# A nanobody against a DUF3806 domain-containing protein

The target is a DUF3806 domain-containing protein from the PVC group.

Target sequence: MNTPEQEPEELVVETAEGTVFSHTTEVEDFPQKVIPVNSAESVQFQSWEQNASEFLTAYAEPQSKNELIQYDEAFKAWQVSPVKQHSAQDVINLLGAYLGQRMVRDFDMEWVMVTDQYGQDYAVRHKSSELMTFPFSSVMKRIEDNEHEFIHGVYHVLKHELENGEFKQRTNSEQGGPPIP

Starting nanobody, numbered sequentially along the chain like the target: DVQLVESGGGLVQPGGSLRLSCAASGRTFSIYVMGWFRQAPGKAREFVVAIYRSGATNDAVSLEGRFTISRDNAKNTVYLQINSLRPEDTAVYYCASDVGRYFSYPTSASDFDYWGQGTLVTVSS

Here is the predicted structure of the unmutated complex.
């Protein structure tokens, strides 16, 4: 906050992962920056998405025709396997890119880098609304929490949220200017 | 801030049903997801079900669809309908809320910002 702390106020802090609101001081905090990914990053994410099918083949015995459920089955099999052929970072990269690229293609979203006071993270952002989510961190969280099934759920809840307009639509001025809290 | 108050717990017989309520107050417009967790004696707190502001729901697969969440937006209240109650459903049930501007898929206790004090459900013959 570059102004003097005029008065104590309730501080509201938003982070990249579903966050806690409390109270906020003046909005002179470190503002969030949202920047489109560059072409090298885009190519990398496409490569990881393509390689995700090898993860599916290595771990899944598909019992469903639904690809999202097949990936959930493979993720669970990888997590419980006593001998892992893929590192946690490999799985974050592959499944995060798969999920994010699926969102880009199916829901008119785009990859961005989000920077705030807590660090940087890749997200997919809906092109015409405020909706944004973090596919790589979502996978990482599930690995850390030893949760086995989330890909199908994330996809379909996101679809429902986009269809029902839960997130505020972005205007042309908001798309062209720096984000302001 | 958000305050959450659960009610509706009590003693029920196996095979019975129970409906829990969670009334939210305070900055309720900021709530994105409301959920239910439970904690049996000596066990970790466990995710049961969540409902999004849009009405979408997510329930724990291990509970076999016996737990249904619903929402009354006019009352800022969510309900948990528990059917076919079993002794292992005995627990303190907690309501929790996740406030935020980003899409998320909260499924663990660390994902939720505000918590109620809990309501006890006891299933005994």
């Amino acid at each position: 906050m570059n102004t003097p702390e005029q008065e104590p106020e309730e501080l509201v802090v938003e982070t990249a992962e579903g966050t806690v609101f409390s109270h906020t001081t003046e909005v002179e905090d470190f503002p969030q920056k949202v920047i489109p990914v560059n072409s090298a990053e885009s190519v990398q994410f496409q490569s990881w998405e393509q390689n995700a099918s090898e993860f599916l083949t290595a771990y899944a015995e598909p019992q469903s025709k639904n690809e999202l459920i097949q990936y959930d089955e493979a993720f669970k099999a990888w997590q419980v396997s006593p001998v892992k052929q893929h590192s946690a970072q490999d799985v974050i990269n592959l499944l995060g890119a798969y999920l994010g690229q699926r969102m880009v293609r199916d829901f008119d979203m785009e990859w961005v880098m989000v920077t705030d006071q807590y660090g940087q993270d890749y997200a997919v952002r809906h092109k015409s609304s405020e909706l944004m989510t973090f596919p790589f961190s979502s996978v990482m969280k599930r690995i850390e929490d030893n949760e086995h099934e989330f890909i199908h759920g994330v996809y379909h809840v996101l679809k429902h949220e986009l269809e029902n307009g839960e997130f505020k639509q972005r205007t042309n001025s908001e798309q062209g200017g720096p984000p302001i809290p | 801030d958000v305050q959450l108050v659960e009610s509706g717990g009590g003693l029920v017989q196996p095979g019975g049903s129970l409906r829990l309520s969670c009334a939210a107050s305070g900055r309720t417009f900021s709530i994105y997801v409301m959920g239910w967790f439970r904690q049996a004696p000596g066990k970790a707190r466990e995710f049961v079900v969540a409902i999004y502001r849009s009405g979408a729901t997510n329930d724990a697969v291990s509970l076999e669809g016996r737990f249904t969440i619903s929402r009354d937006n006019a009352k800022n209240t969510v309900y948990l309908q528990i059917n076919s109650l079993r002794p292992e459903d005995t627990a303190v049930y907690y309501c929790a809320s996740d406030v935020g501007r980003y899409f998320s898929y909260p499924t663990s206790a660390s994902d939720f910002d505000y918590w109620g004090q809990g309501t006890l459900v006891t299933v005994s013959s």

Every structure and binding effect described here is a computed prediction, and none has been measured.

## CDR1 and the loops beside it

We begin with Y32M, S108G and D111R in the binder, which the calculation strongly disfavors. Originally, Y32 hydrogen-bonds to target E161 and rests against F167, S108 hydrogen-bonds to target D145, and D111 forms a salt bridge with target K141. The changes remove both hydroxyls and put a positive charge opposite a lysine. Any of these could hurt, and the variant has no reliable pose to tell us which. The starting design remains the current lead.

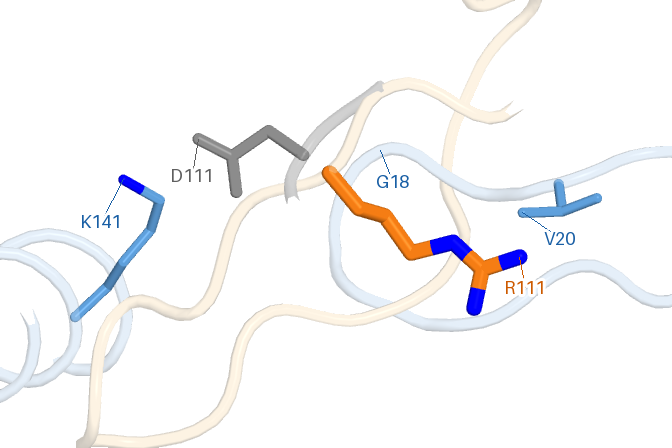
D111R on the earlier pose near target K141, with the old side chain gray, the new one orange and target residues blue. Here and below, any dashes link polar atoms that lie close in one sampled model; the text goes by what most predictions agree on, which may be fewer bonds.

Step two, Y32G, A56Q and D98R, is also computed to be very unfavorable. Glycine gives up the ring and hydroxyl at binder position 32, while glutamine needs more room than A56, which sits against target H160. Binder D98 has no lasting target contact, though reversing its charge might disturb CDR3. No dependable placement emerges.

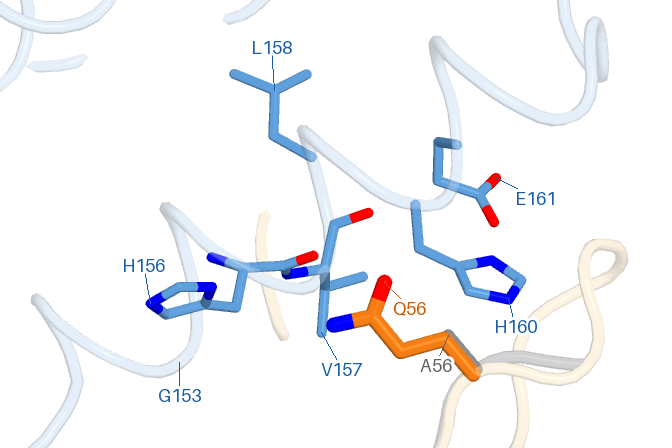
A56Q, laid onto the earlier pose, near target H156, V157 and H160.

Next come S30N, Y32R and V33A, all in CDR1, and the calculation disfavors them heavily. Of the original residues, only Y32 steadily engages the target. Arginine might seem a reasonable partner for target E161, but the binding mode becomes uncertain, and we cannot separate its effect from those of its neighbors.

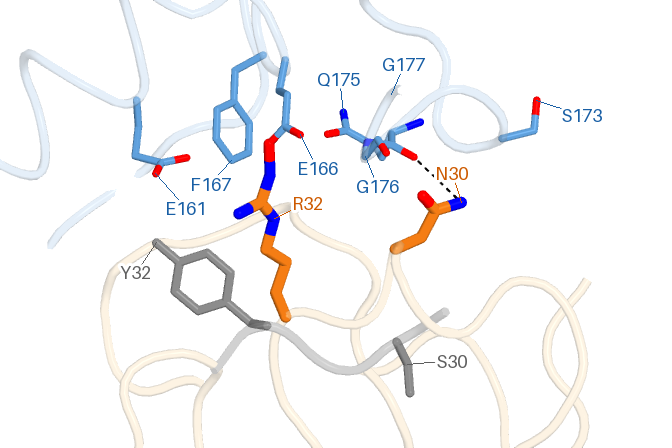
Y32R and S30N, with target E161, E166 and F167.

## The aromatic side chains

Step four combines Y32F, G55Q and Y105K, and is computed to be much less favorable. Phenylalanine keeps the ring at binder position 32 but cannot hydrogen-bond to target E161. Binder G55 only grazes target H160. Binder Y105 lies across target F150, G153, V154 and V157, a largely nonpolar patch that would plausibly suit a charged lysine poorly. The variant cannot be placed with confidence.

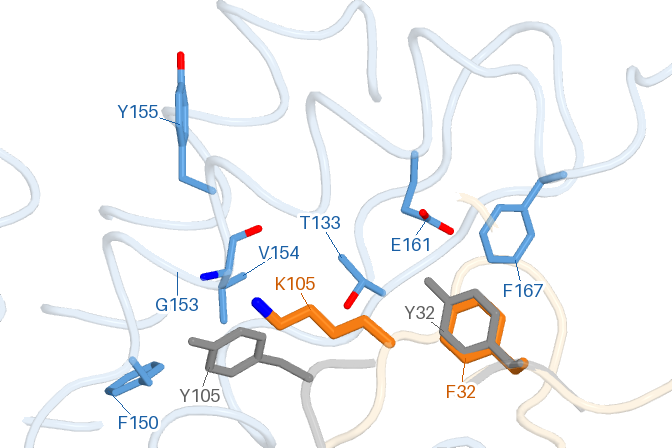
Y105K and Y32F on the earlier pose, with target F150, V154, E161 and F167.

The calculation also strongly disfavors V99S, Y102H and S104G in CDR3. Here the contact residue is binder Y102, which hydrogen-bonds to target Q32 and leans on M132 and F134. Histidine is shorter and more polar, so it may struggle to do both jobs. The other two positions make no consistent contact but could affect loop shape. Again, the pose is unresolved.

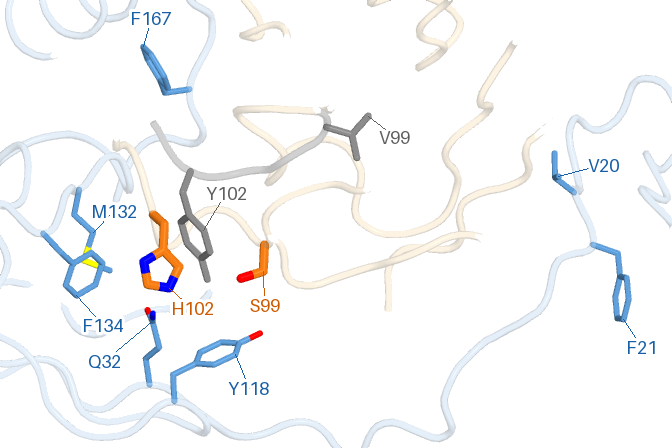
Y102H and V99S, with target Q32, M132 and F134.

Y32F, Y52G and Y102R together are computed to be highly unfavorable. This step alters three of the binder's contacting tyrosines. Position 32 loses its hydroxyl, position 52 loses the ring that covers target V157 and E161, and position 102 trades its ring for a flexible, charged chain. Lost packing is a reasonable guess at why no clear pose survives.

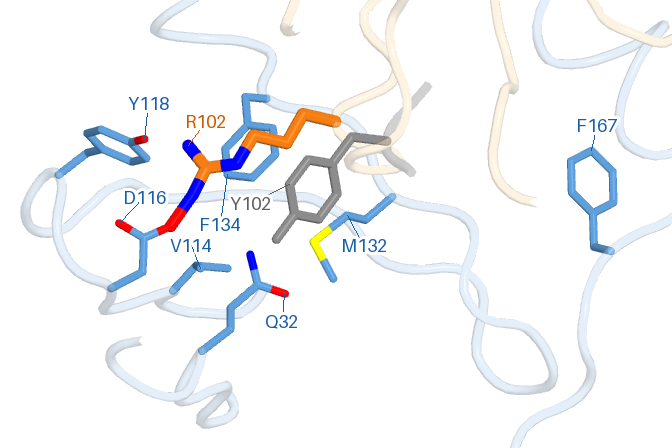
Y102R, with target Q32, M132 and F134.

In step seven, G100N, Y102R and F103L are sharply disfavored by the calculation. Look at binder F103: it nestles among target L131, T133, V157, L158 and E161, while its backbone hydrogen-bonds to M132 and T133. Leucine is still hydrophobic, but may fill that space less well. With the Y102 ring also gone and the noncontacting G100 made less flexible, the pose is uncertain and the blame cannot be assigned.

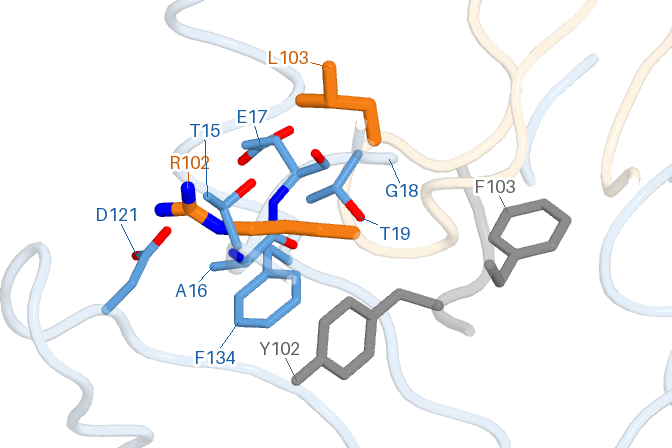
F103L and Y102R, laid onto the earlier pose, with target T19, D121 and F134.

## Loop positions and the polar edge

Now take F29S, V99E and R101K, which the calculation favors. Binder positions 29 and 99 have no steady target contact before or after. R101 brushes target F167, and K101 lightly touches both F167 and Q32. The pose shifts, but these faint contacts do not explain the gain. This variant becomes the current lead, carrying all three changes forward.

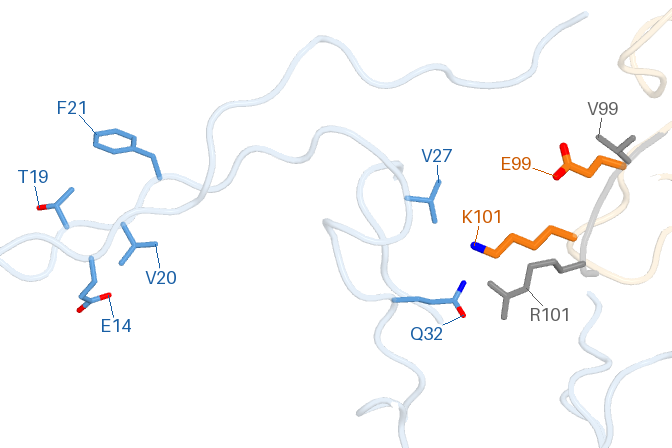
R101K and V99E, with target V20, F21 and Q32.

On that background, G55R, S108T and D111G are computed to be very unfavorable. Binder G55 is at the fringe near target H160, and S108 now only skims target K141, D145 and E147. The clearest loss is the carboxylate of D111, which pairs with target K141. Both replacements of D111 have come with an unresolved pose, suggesting that the salt bridge matters, although neither was tested alone.

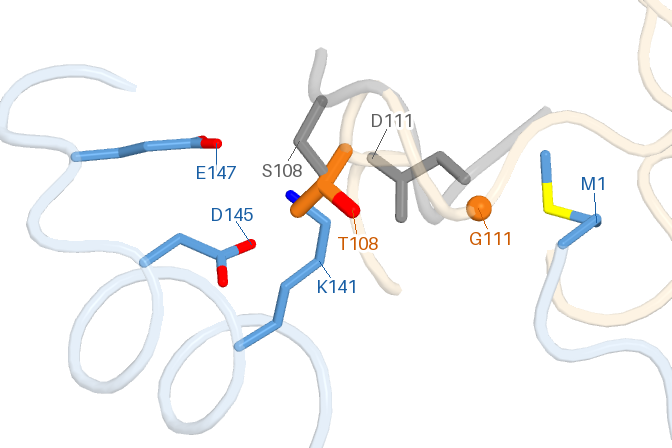
S108T and D111G on the earlier pose, with target K141, D145 and E147.

Step ten makes A56Y, Y102I and D113Y, and the calculation strongly disfavors it. A tyrosine at binder position 56 may crowd target H160. Isoleucine at 102 could offer a nonpolar surface to target M132 and F134, but has no hydroxyl for Q32. Binder D113 has no regular target partner. Without a trustworthy pose, these explanations remain tentative.

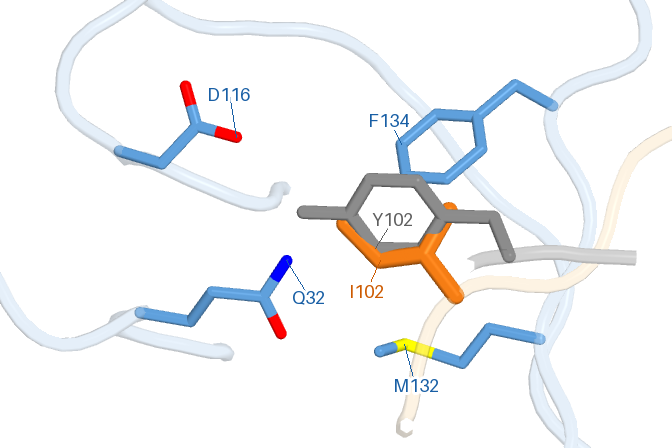
Y102I, with target Q32, M132 and F134.

T57V, F103L and S110W are likewise computed to be far less favorable. Binder T57 makes only glancing contact with target V157, and S110 has no steady contact. The binding mode is again uncertain, this time with Y102 intact. That adds to our suspicion that binder position 103 needs its ring, though the bulky new tryptophan could also be responsible.

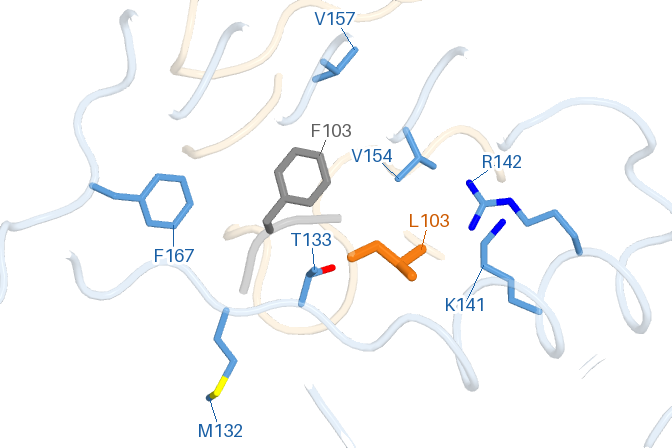
F103L, laid onto the earlier pose, with target M132, T133 and V157.

## CDR3 around target R142

With Y105D, T107R and A109R, we get a variant that the calculation heavily disfavors. It binds in a different modelled pose. Binder D105 forms a salt bridge with target R142 and a hydrogen bond to S138, replacing the tyrosine's nonpolar packing and backbone bond to R142. Binder T107 had hydrogen-bonded to target K141 and E147; R107 pairs with D145 and E147, but also approaches the like-charged R142. Binder R109 gains contact with target Y118. Apparently, the new salt bridges do not make up for what is lost.

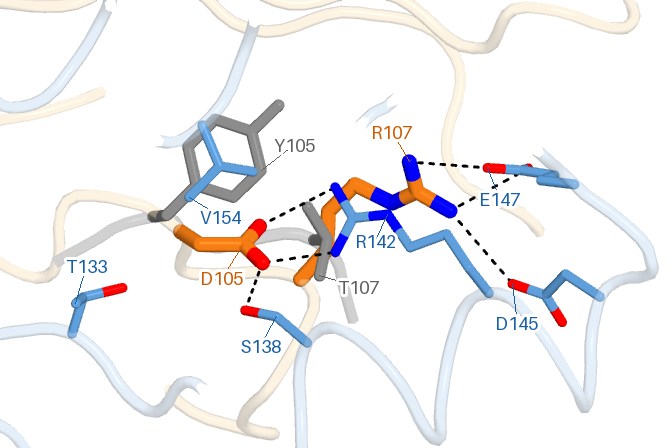
Y105D and T107R, with the old binder laid onto the new pose, near target R142, D145 and E147.

Step thirteen, D98Y, E99S and P106V, is computed to be favorable. Binder positions 98 and 99 still lack steady target contacts, while V106 just reaches target R142. The pose shifts, and we see the consequences over in CDR2. Binder S54 gains a backbone hydrogen bond to target E161 and packs against E161 and N164, while binder R53 loses its packing on target E166. The changes may work indirectly, by reseating the nanobody. All three join the current lead.

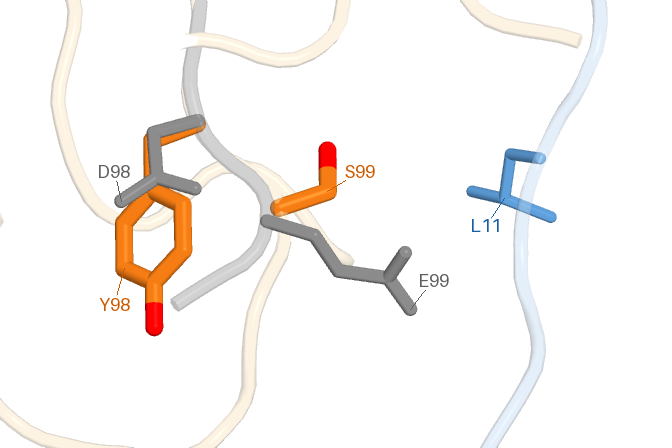
D98Y and E99S, with the old binder laid onto the new pose and target L11 drawn.

## Across the three loops

The calculation strongly disfavors R27F, Y32L and Y105N. Binder R27 has no persistent contact. Leucine at 32 cannot hydrogen-bond to target E161, and asparagine at 105 is small and polar where tyrosine covered target F150, V154 and V157. No convincing pose results, consistent with that patch preferring a broad ring.

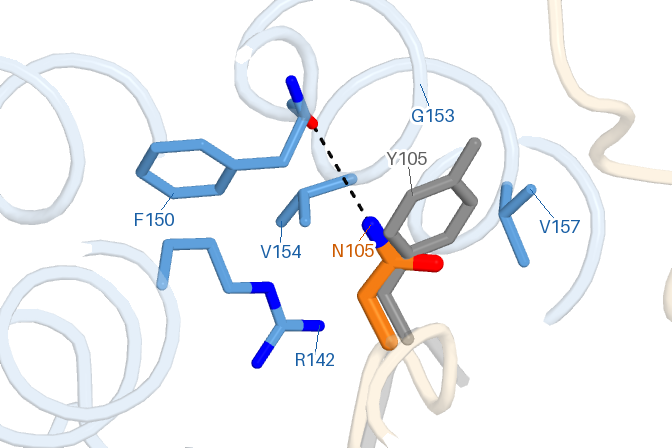
Y105N, with target R142, F150, V154 and V157.

Y32R, S104E and T107S, in contrast, are favored by the calculation and give us a new current lead. Binder R32 gives up the tyrosine's contacts with target E161, keeps the packing on F167, and forms a salt bridge with E130. Binder S107 retains the threonine's hydrogen bonds to target R142 and E147 and adds one to K141. E104, like the serine before it, has no steady contact, while binder S54 gains packing on target H160. The added polar contacts plausibly help, but no single change can claim the credit. Remember that Y32R was in a disfavored set in step three, so its companions or background evidently matter.

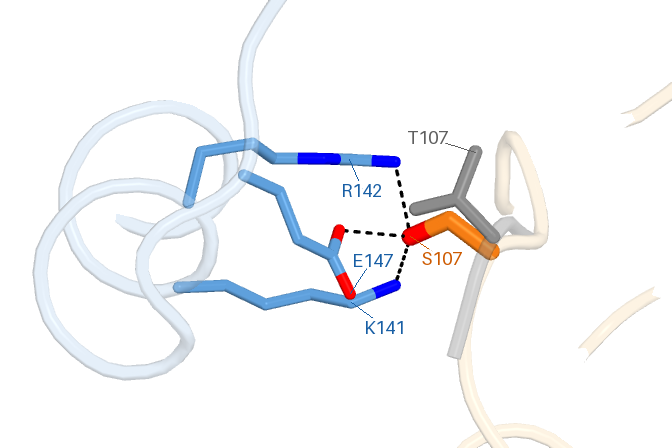
T107S, with target K141, R142 and E147.

Then S54R, F103L and Y105H are computed to be strongly unfavorable. Binder S54 fits closely against target H160, E161 and N164, hydrogen-bonding to the first two, and arginine may be too large there. The other changes shrink the binder's two rings flanking target V157. The pose is no longer well defined, and we keep the current lead.

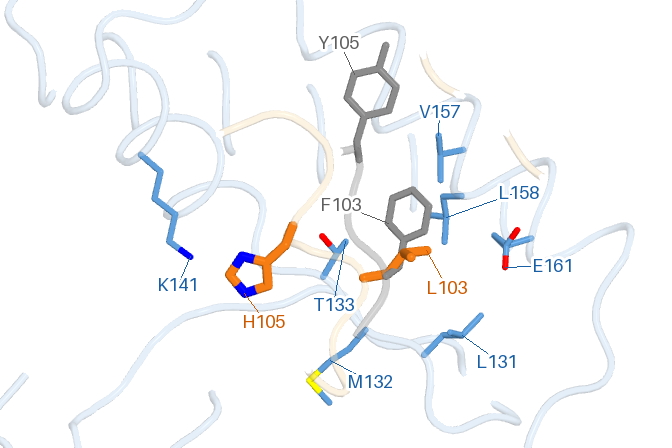
F103L and Y105H, with target L131, T133, V157 and L158.

## What this target asks of a binder

The best design overall comes from step fifteen. It carries F29S, Y32R, D98Y, V99S, R101K, S104E, P106V and T107S, and the calculation favors it greatly over the start, with a confidently predicted interface.

Final sequence: DVQLVESGGGLVQPGGSLRLSCAASGRTSSIRVMGWFRQAPGKAREFVVAIYRSGATNDAVSLEGRFTISRDNAKNTVYLQINSLRPEDTAVYYCASYSGKYFEYVSSASDFDYWGQGTLVTVSS

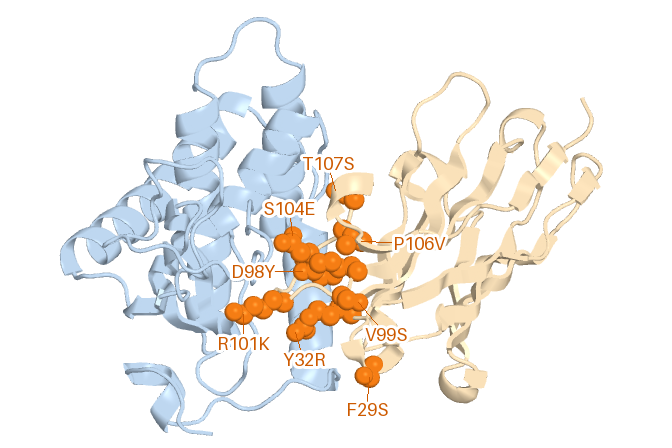
The final complex, with the target pale blue, the binder pale orange and side chains that differ from the start as orange spheres.

The predictions favor an aromatic core in the binder. F103 sits by target L131, V157 and L158, with its backbone bonded to M132 and T133. Y105 covers target F150, V154 and V157, Y102 spans target Q32, M132 and F134, and Y52 rests on target V157 and E161.

Around that core, they favor compact residues and matched charges. Binder S54 and A56 fit against the target helix bearing H160, and S107 offers a small hydroxyl to target K141, R142 and E147. Binder D111 supplies a negative charge for target K141, while R32, in this background, reaches target E130 and stays against F167. Changes at positions with little direct contact, such as binder 98, 99 and 106, can also be favorable, perhaps by adjusting the pose.

The predictions argue against replacing the core rings with smaller or charged side chains, adding bulk at binder positions 54 to 56, or removing the acid at 111. Since every step changes three residues at once, these preferences rest on combinations, and each position's own contribution remains an inference.